# A minibinder on the helical face of a fish HECT domain protein

The binder covered a largely helical surface of a HECT domain-containing protein from Clupeocephala, where exposed aromatic side chains and a methionine lay between groups of acidic residues.

Target sequence: MLVASRNDIRGLFDVKWSPQGSNKREQEEDTIFLWEWWLMSIENNELDVTFEELLVFVAGADSVPPLGFSHNCEIQFYDQDPGSNRIPYSSTCALILYLPRSITEEAMFKDLMQMAIKGSVGFGKV

Starting binder, 68 residues: MSKKDDDDDDELDDEDIQRRIRRFAKLFKRILDVTSDDSIIRRGAKMLGLDPKEFLELIKAKIEEMEQ

Co-folded model of the target and the binder:
Amino acid sequence: MLVASRNDIRGLFDVKWSPQGSNKREQEEDTIFLWEWWLMSIENNELDVTFEELLVFVAGADSVPPLGFSHNCEIQFYDQDPGSNRIPYSSTCALILYLPRSITEEAMFKDLMQMAIKGSVGFGKV
Amino acid sequence: MSKKDDDDDDELDDEDIQRRIRRFAKLFKRILDVTSDDSIIRRGAKMLGLDPKEFLELIKAKIEEMEQ
Repeated sequence: MLVASRNDIRGLFDVKWSPQGSNKREQEEDTIFLWEWWLMSIENNELDVTFEELLVFVAGADSVPPLGFSHNCEIQFYDQDPGSNRIPYSSTCALILYLPRSITEEAMFKDLMQMAIKGSVGFGKV
Repeated sequence: MSKKDDDDDDELDDEDIQRRIRRFAKLFKRILDVTSDDSIIRRGAKMLGLDPKEFLELIKAKIEEMEQ
């Protein structure tokens, strides 16, 4: 399936999990569930954000190279401090996407990702 | 007072729930590599505001429908 092979976006990311049974692991599974749901929304063209924009945000490239990246992108997690609204961020040199543990709502996850991705694109032009 | 809903009942529309169940059924097999089927069912049911047993029955029916 040609679309399915192009949509193997999930295969580009490895998750760095906290130990099973920990509270952090439970919070990470909440976030990854929303992440997977969000990726399907990109595939279905239901968002203003595209797959290419996600790749630029995480990897600095608008497509997967013919030989692939040097390693899979990694998802790591951060804790939000009370009173902080830190949005997702990335290290394009390390191919790491940092997602928050404190998110359980689909709409909030969508808004945070849109702010992170769209904010990074406009940053260098102005 | 047109449908009398100050509390976001629009998010529980049957068509929207069926669309989300179909999407979850597609995702179900792929996410089993990272967590258990019980955990997936619990999270999906919570996301949709459904009882886990009812959600599981809906998912089973949707998977059978998609495989025809």

The target's F33, W37 and M40 formed the hydrophobic middle of this surface, with E26, E29 and D30 toward one end and E46 toward the other. The starting binder laid F24, L27 and I31 of helix 2 and M47 of helix 3 across the middle, while its arginines reached the acids.

All structures and outcomes here were computed rather than measured, with each substitution's effect inferred from how a prediction rated the interface. Every trial changed the parent, the best binder up to that point.

## Trial 1: R19K+R30W

R19K+R30W, both in helix 2, ranked lower than the starting design. Binder R19 had formed a salt bridge with target E46, and R30 had rested against target R10 with a backbone hydrogen bond. The variant could not be placed reliably, so neither the shorter lysine nor the bulky indole could be singled out.

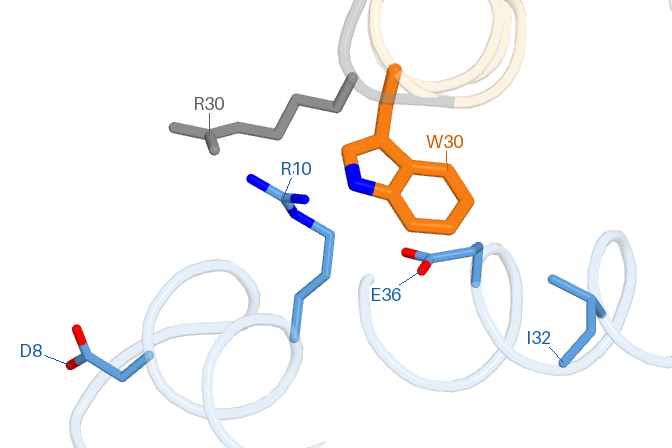
R30W near target D8, R10, I32 and E36, with the old side chain gray, the new one orange and target residues blue. Each close-up shows one of several predicted models, with close polar atoms joined by dashes; a bond that most other predictions lack is treated as absent in the text.

## Trial 2: L58I

L58I, in helix 4, ranked higher and became the parent. Neither side chain made a lasting contact with the target, so the interface offered no explanation. The branched isoleucine may have altered packing within the binder.

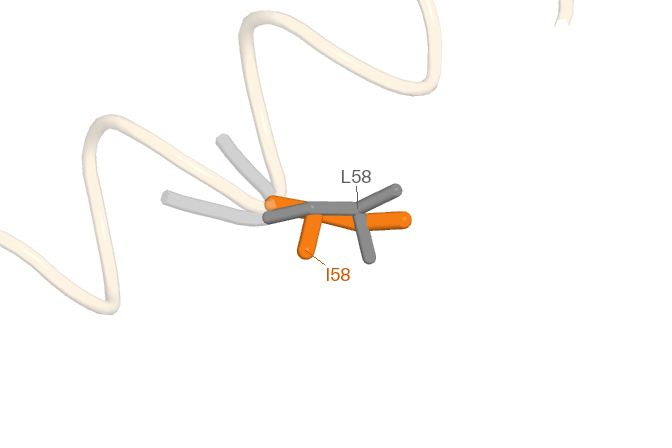
L58I, with no target residue near enough to be drawn.

## Trial 3: L27K+R30Q

The helix 2 pair L27K+R30Q ranked far lower. Binder L27 had lain against target F33, E36 and M40, and R30 had paired with target E36, despite sitting near the like charge of R10. No dependable pose emerged. A charge on the hydrophobic patch and the loss of an ion pair were both plausible costs.

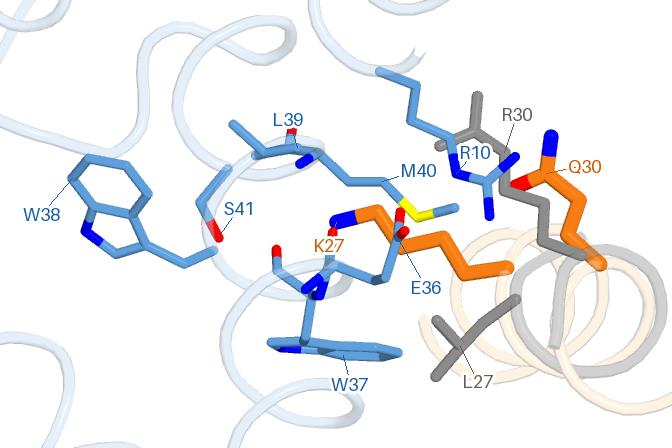
L27K+R30Q laid onto the parent's pose, with target R10 and E36 through S41.

## Trial 4: F24Y+I40W

With F24Y in helix 2 and I40W in helix 3, the design ranked far lower. Binder F24 had sat against target F33 and W37, whereas I40 only grazed F33. The variant's placement was uncertain, but an added hydroxyl or a much larger ring may have been hard to accommodate beside these aromatics.

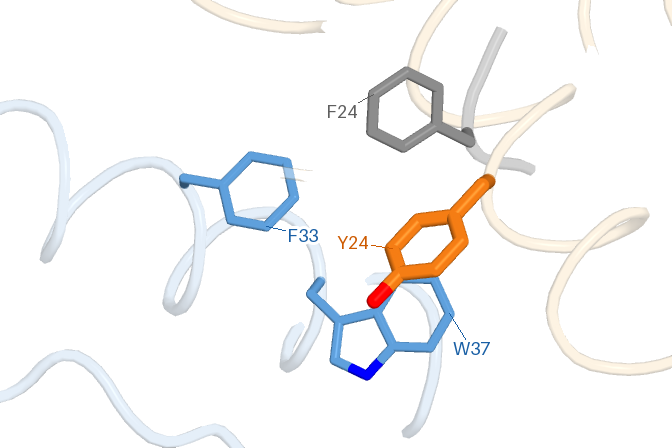
F24Y beside target F33 and W37.

## Trial 5: K46W+L48I

K46W+L48I, in helix 3, also ranked much lower. Binder K46 had only brushed target T104, and L48 target W37. Such slight contacts did not explain the drop, and the model settled on no convincing complex for comparison.

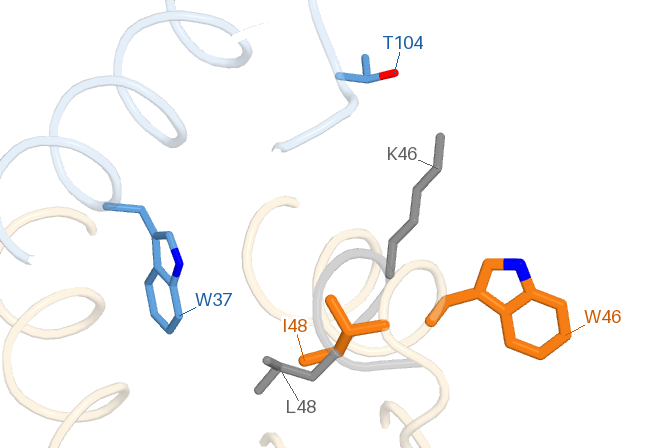
K46W+L48I superposed on the parent's pose, with target W37 and T104.

## Trial 6: R42K+K46R

Exchanging the basic residues of helix 3, R42K+K46R, ranked higher, and both substitutions were kept. Where binder R42 had lacked a steady partner, K42 formed a salt bridge with target E26. R46 went beyond the lysine's glancing contact, leaning on target T104 and pairing with D30.

In the loop, binder D33 gained a salt bridge to target R10, while V34 eased away from target W17. Fuller pairing with the acidic cluster probably helped, though the credit could not be divided.

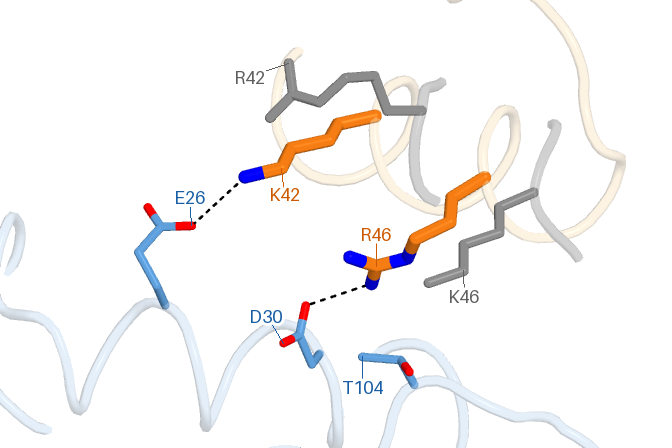
R42K+K46R with target E26, D30 and T104.

## Trial 7: R23M+K42R

R23M in helix 2, together with the reversion K42R, ranked lower. Methionine kept binder R23's packing against target W37, M40 and S41 but lost its hydrogen bond to S41 and salt bridge to E46. Binder R19 picked up E46, and R30 moved against the like-charged target R6.

Since the restored R42 still paired with target E26, the polar contacts lost at position 23 seemed the likelier cost.

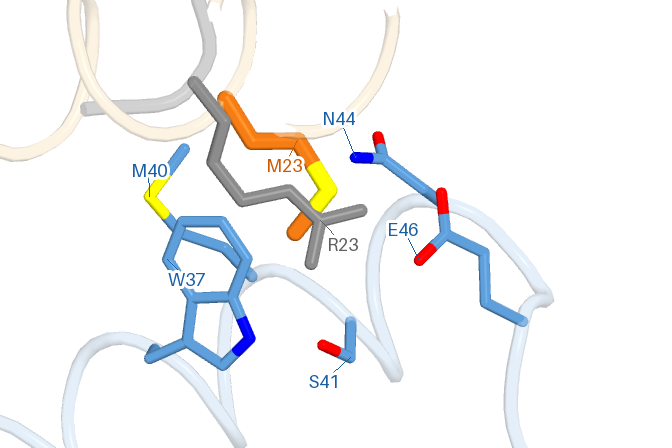
R23M among target W37, M40, S41, N44 and E46.

## Trial 8: V34M

The loop substitution V34M ranked lower. Valine had skimmed target R10, W17 and R25, whereas methionine settled against W17 and made a backbone hydrogen bond with R25. Binder T35 also drew against target E29, but D33 lost its salt bridge to R10. The loop may have traded a useful ion pair for less useful packing.

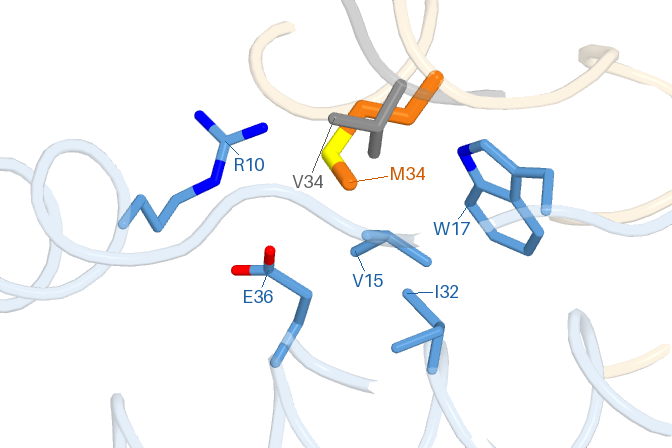
V34M near target R10, V15, W17, I32 and E36.

## Trial 9: R20H+D33S

R20H in helix 2 and D33S in the loop together ranked far lower. Histidine preserved binder R20's contact with target W37 but not its salt bridge to E106. Serine abandoned the pairing with target R10, and binder R30 lost a salt bridge to target E43. Shedding ion pairs around the rim offered a reasonable explanation, without showing which mattered most.

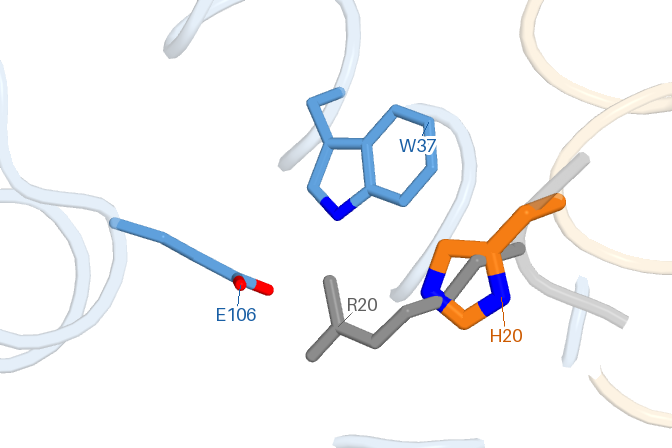
R20H with target W37 and E106.

## Trial 10: F24L

On its own, F24L in helix 2 ranked far lower. Leucine touched target F33 and W37 just as phenylalanine had. The losses appeared in the loop, where binder D33 parted from target R10 and T35 gave up its hydrogen bond to target E29. In this parent, the smaller side chain may have shifted how the binder sat.

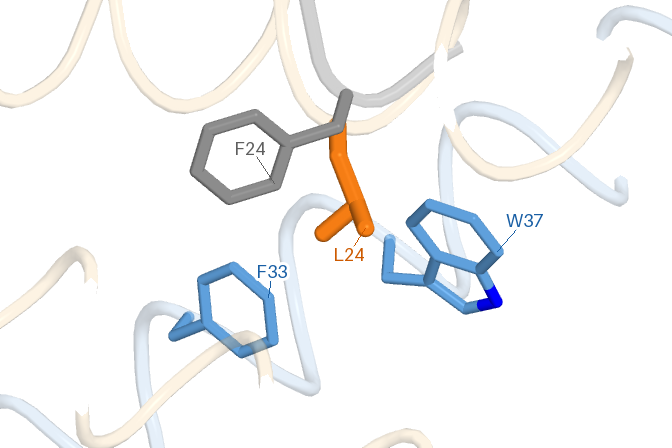
F24L against target F33 and W37.

## Trial 11: R23K+R30Q

R23K+R30Q, in helix 2, placed lower than the parent. Lysine retained the arginine's polar links to target S41 and E46 and its packing against W37 and M40. Glutamine kept the backbone hydrogen bond with target R10 and added a hydrogen bond to R6, but lost the E43 salt bridge and the packing against R10 and M40.

Binder K26 also approached the like-charged target R6, and D33 again released R10. The larger disturbance lay around position 30, although neither substitution was isolated.

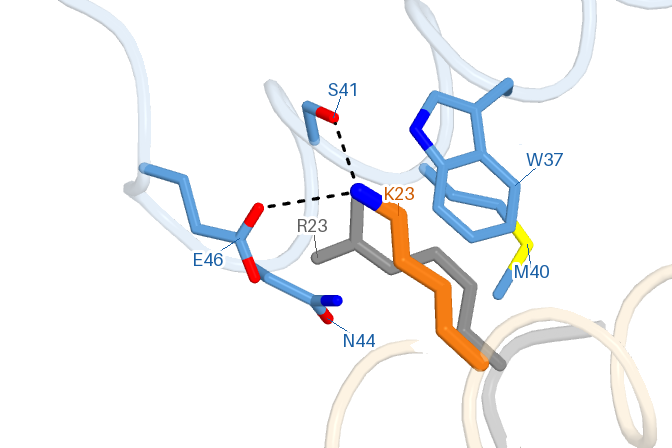
R23K with target W37, M40, S41, N44 and E46.

## Trial 12: T35L

T35L, in the loop, ranked higher and was carried forward. Threonine had hydrogen-bonded to target E29, while leucine nestled against target W17, E29 and F33. Binder R43 gained a salt bridge with E29. The leucine probably extended the hydrophobic contact while leaving the carboxylate a charged partner.

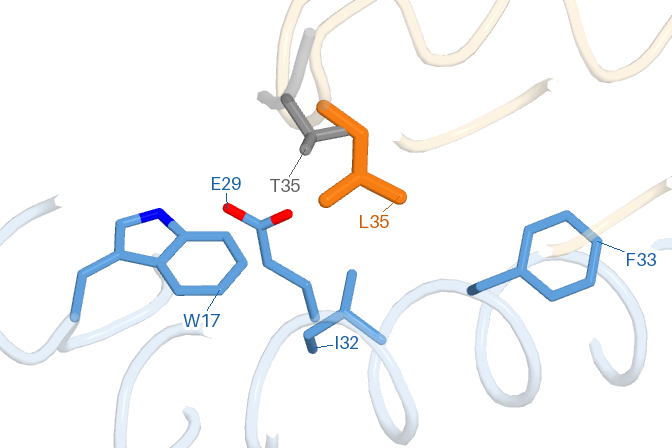
T35L among target W17, E29, I32 and F33.

## Trial 13: V34P

Next door in the loop, V34P ranked far lower. Valine's light contacts with target R10, W17, I32 and E36 gave way to packing against W17 and a backbone hydrogen bond with R25. As with methionine here, binder D33 lost target R10. Both substitutions seemed to reposition the loop, and proline's constrained backbone may have added to the cost.

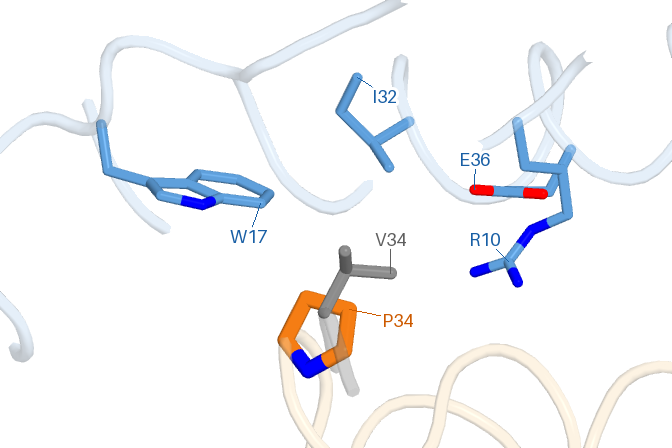
V34P near target R10, W17, I32 and E36.

## Trial 14: F24D+K26E

Introducing acids into helix 2 with F24D+K26E left the design ranked much lower. Aspartate touched target W37 but no longer F33, while glutamate rested on target M40, which the lysine had only grazed. A carboxylate on the aromatic patch was the more obvious liability, though added negative charge may also have suited this acidic face poorly.

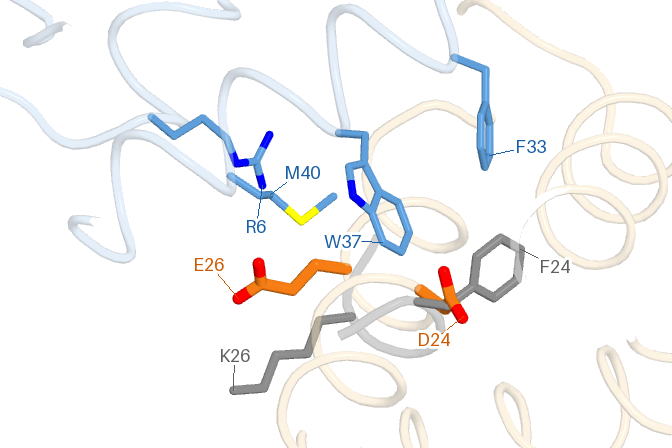
F24D+K26E with target R6, F33, W37 and M40.

## Trial 15: R23S+D33Y

R23S in helix 2 plus D33Y in the loop ranked far lower. Serine kept only the contact with target W37, losing M40, the S41 hydrogen bond and the E46 salt bridge. Tyrosine found no steady partner in place of the aspartate's link to target R10. Either loss could have contributed.

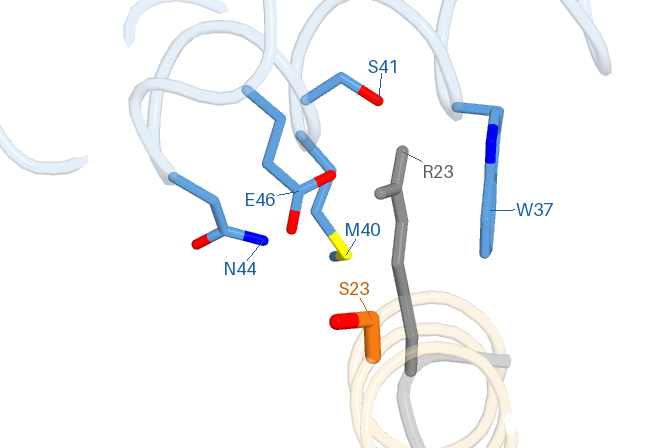
R23S with target W37, M40, S41, N44 and E46.

## Trial 16: L27N

L27N, in helix 2, ranked about level with the parent and was not kept. Leucine had spanned target F33, E36, W37 and M40, but asparagine touched only M40. Binder R20 gained contact with W37, and I31 with M40, as R30 withdrew from M40. Those neighbours may have compensated, letting the position tolerate a neutral polar residue.

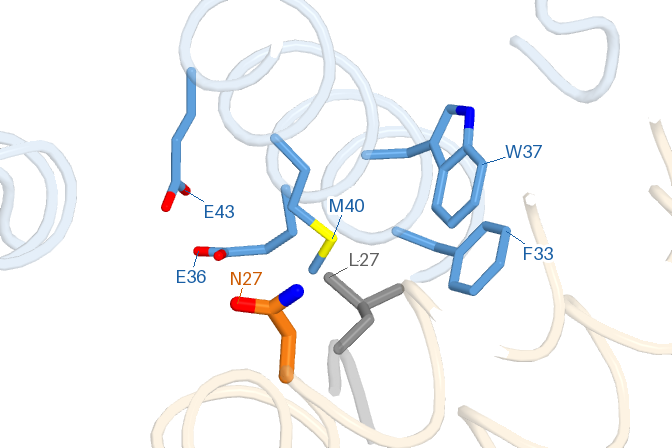
L27N with target F33, E36, W37, M40 and E43.

## Trial 17: R43E

The charge reversal R43E, in helix 3, ranked far lower. Binder R43 had formed salt bridges with target E26, E29 and D30, hydrogen-bonded to the E26 backbone and lain along F33. The variant had no trustworthy pose, consistent with repulsion between the new glutamate and that acidic cluster.

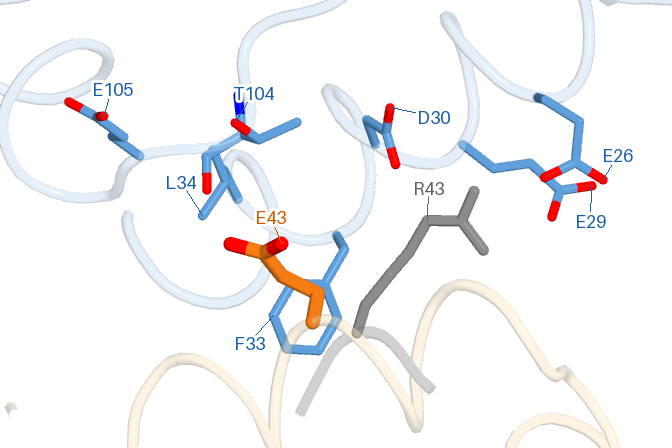
R43E overlaid on the parent's pose, with target E26, E29, D30, F33, L34, T104 and E105.

## Trial 18: F24L+K60E

F24L in helix 2, combined with K60E in helix 4, ranked higher and gave the next parent. Leucine again preserved the contacts with target F33 and W37, and neither residue at position 60 engaged the target. Binder R20 gained contact with target W37, while R30 lost target M40.

These small shifts did not explain the reversal from trial 10. This time binder D33 held on to target R10, perhaps helped by L35, but K60E was also new and its contribution could not be separated.

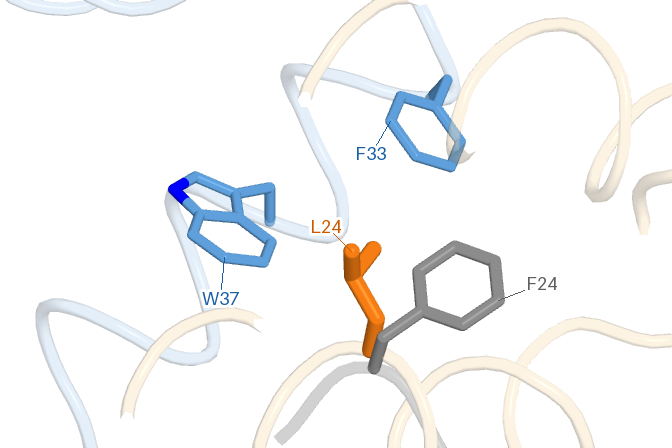
F24L beside target F33 and W37.

## Trial 19: L24K+D33L

L24K in helix 2 with D33L in the loop ranked far lower, and the variant could not be positioned with confidence. It put a charge where binder L24 had met target F33 and W37, and removed the acid that paired with target R10. Both changes plausibly worked against it.

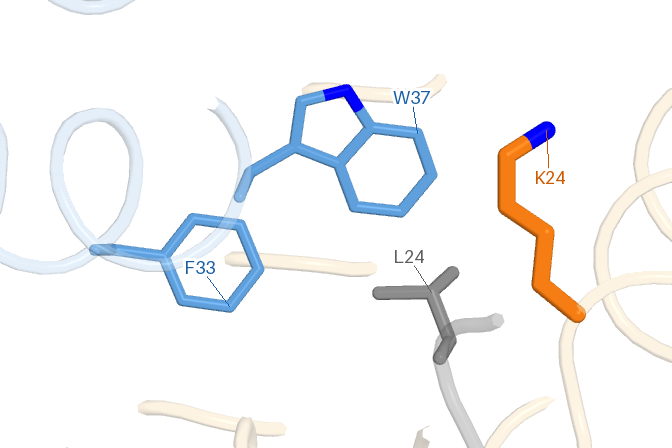
L24K laid onto the parent's pose, with target F33 and W37.

## The final design

The best design came from trial 18 and carried F24L+T35L+R42K+K46R+L58I+K60E. It ranked far higher than the start, with a confidently predicted interface.

Final sequence: MSKKDDDDDDELDDEDIQRRIRRLAKLFKRILDVLSDDSIIKRGARMLGLDPKEFLEIIEAKIEEMEQ

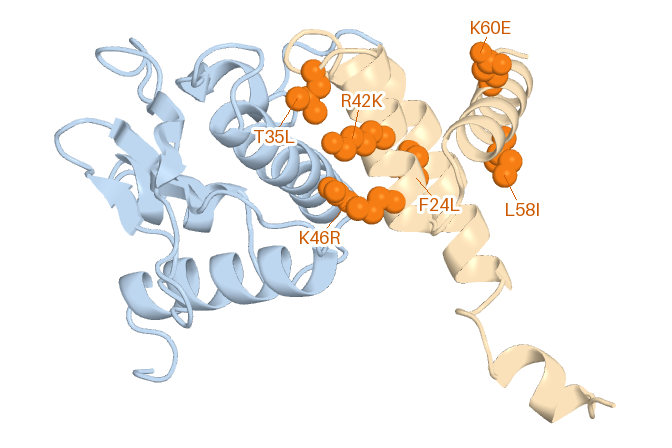
The whole final complex, with the target pale blue, the binder pale orange and side chains that differ from the start as orange spheres.

## What this target wants from a binder

The predictions favored a hydrophobic centre over target F33, W37 and M40, supplied by binder positions 24, 27, 35 and 47. Leucine outranked threonine at 35, and 27 tolerated asparagine. Position 24 suited phenylalanine or, depending on the rest of the sequence, leucine. M47 was never varied.

Around that centre, they favored complementary charges. Binder R43, flanked by K42 and R46, served the target's E26, E29 and D30 cluster. Long basic side chains at 20, 23 and 30 reached target E106, E46 and E43, respectively, and aspartate at 33 met target R10. Support for most of these came from paired substitutions, but every variant seen to lose the D33 salt bridge ranked lower.

The predictions argued against an acid at binder position 43 and against methionine or proline at 34, where closer contact with target W17 came with the loss of that bridge. Less certainly, because none was tested alone, they disfavored a charge at 24, lysine at 27, uncharged residues at 23, and tryptophan at 30, 40 or 46.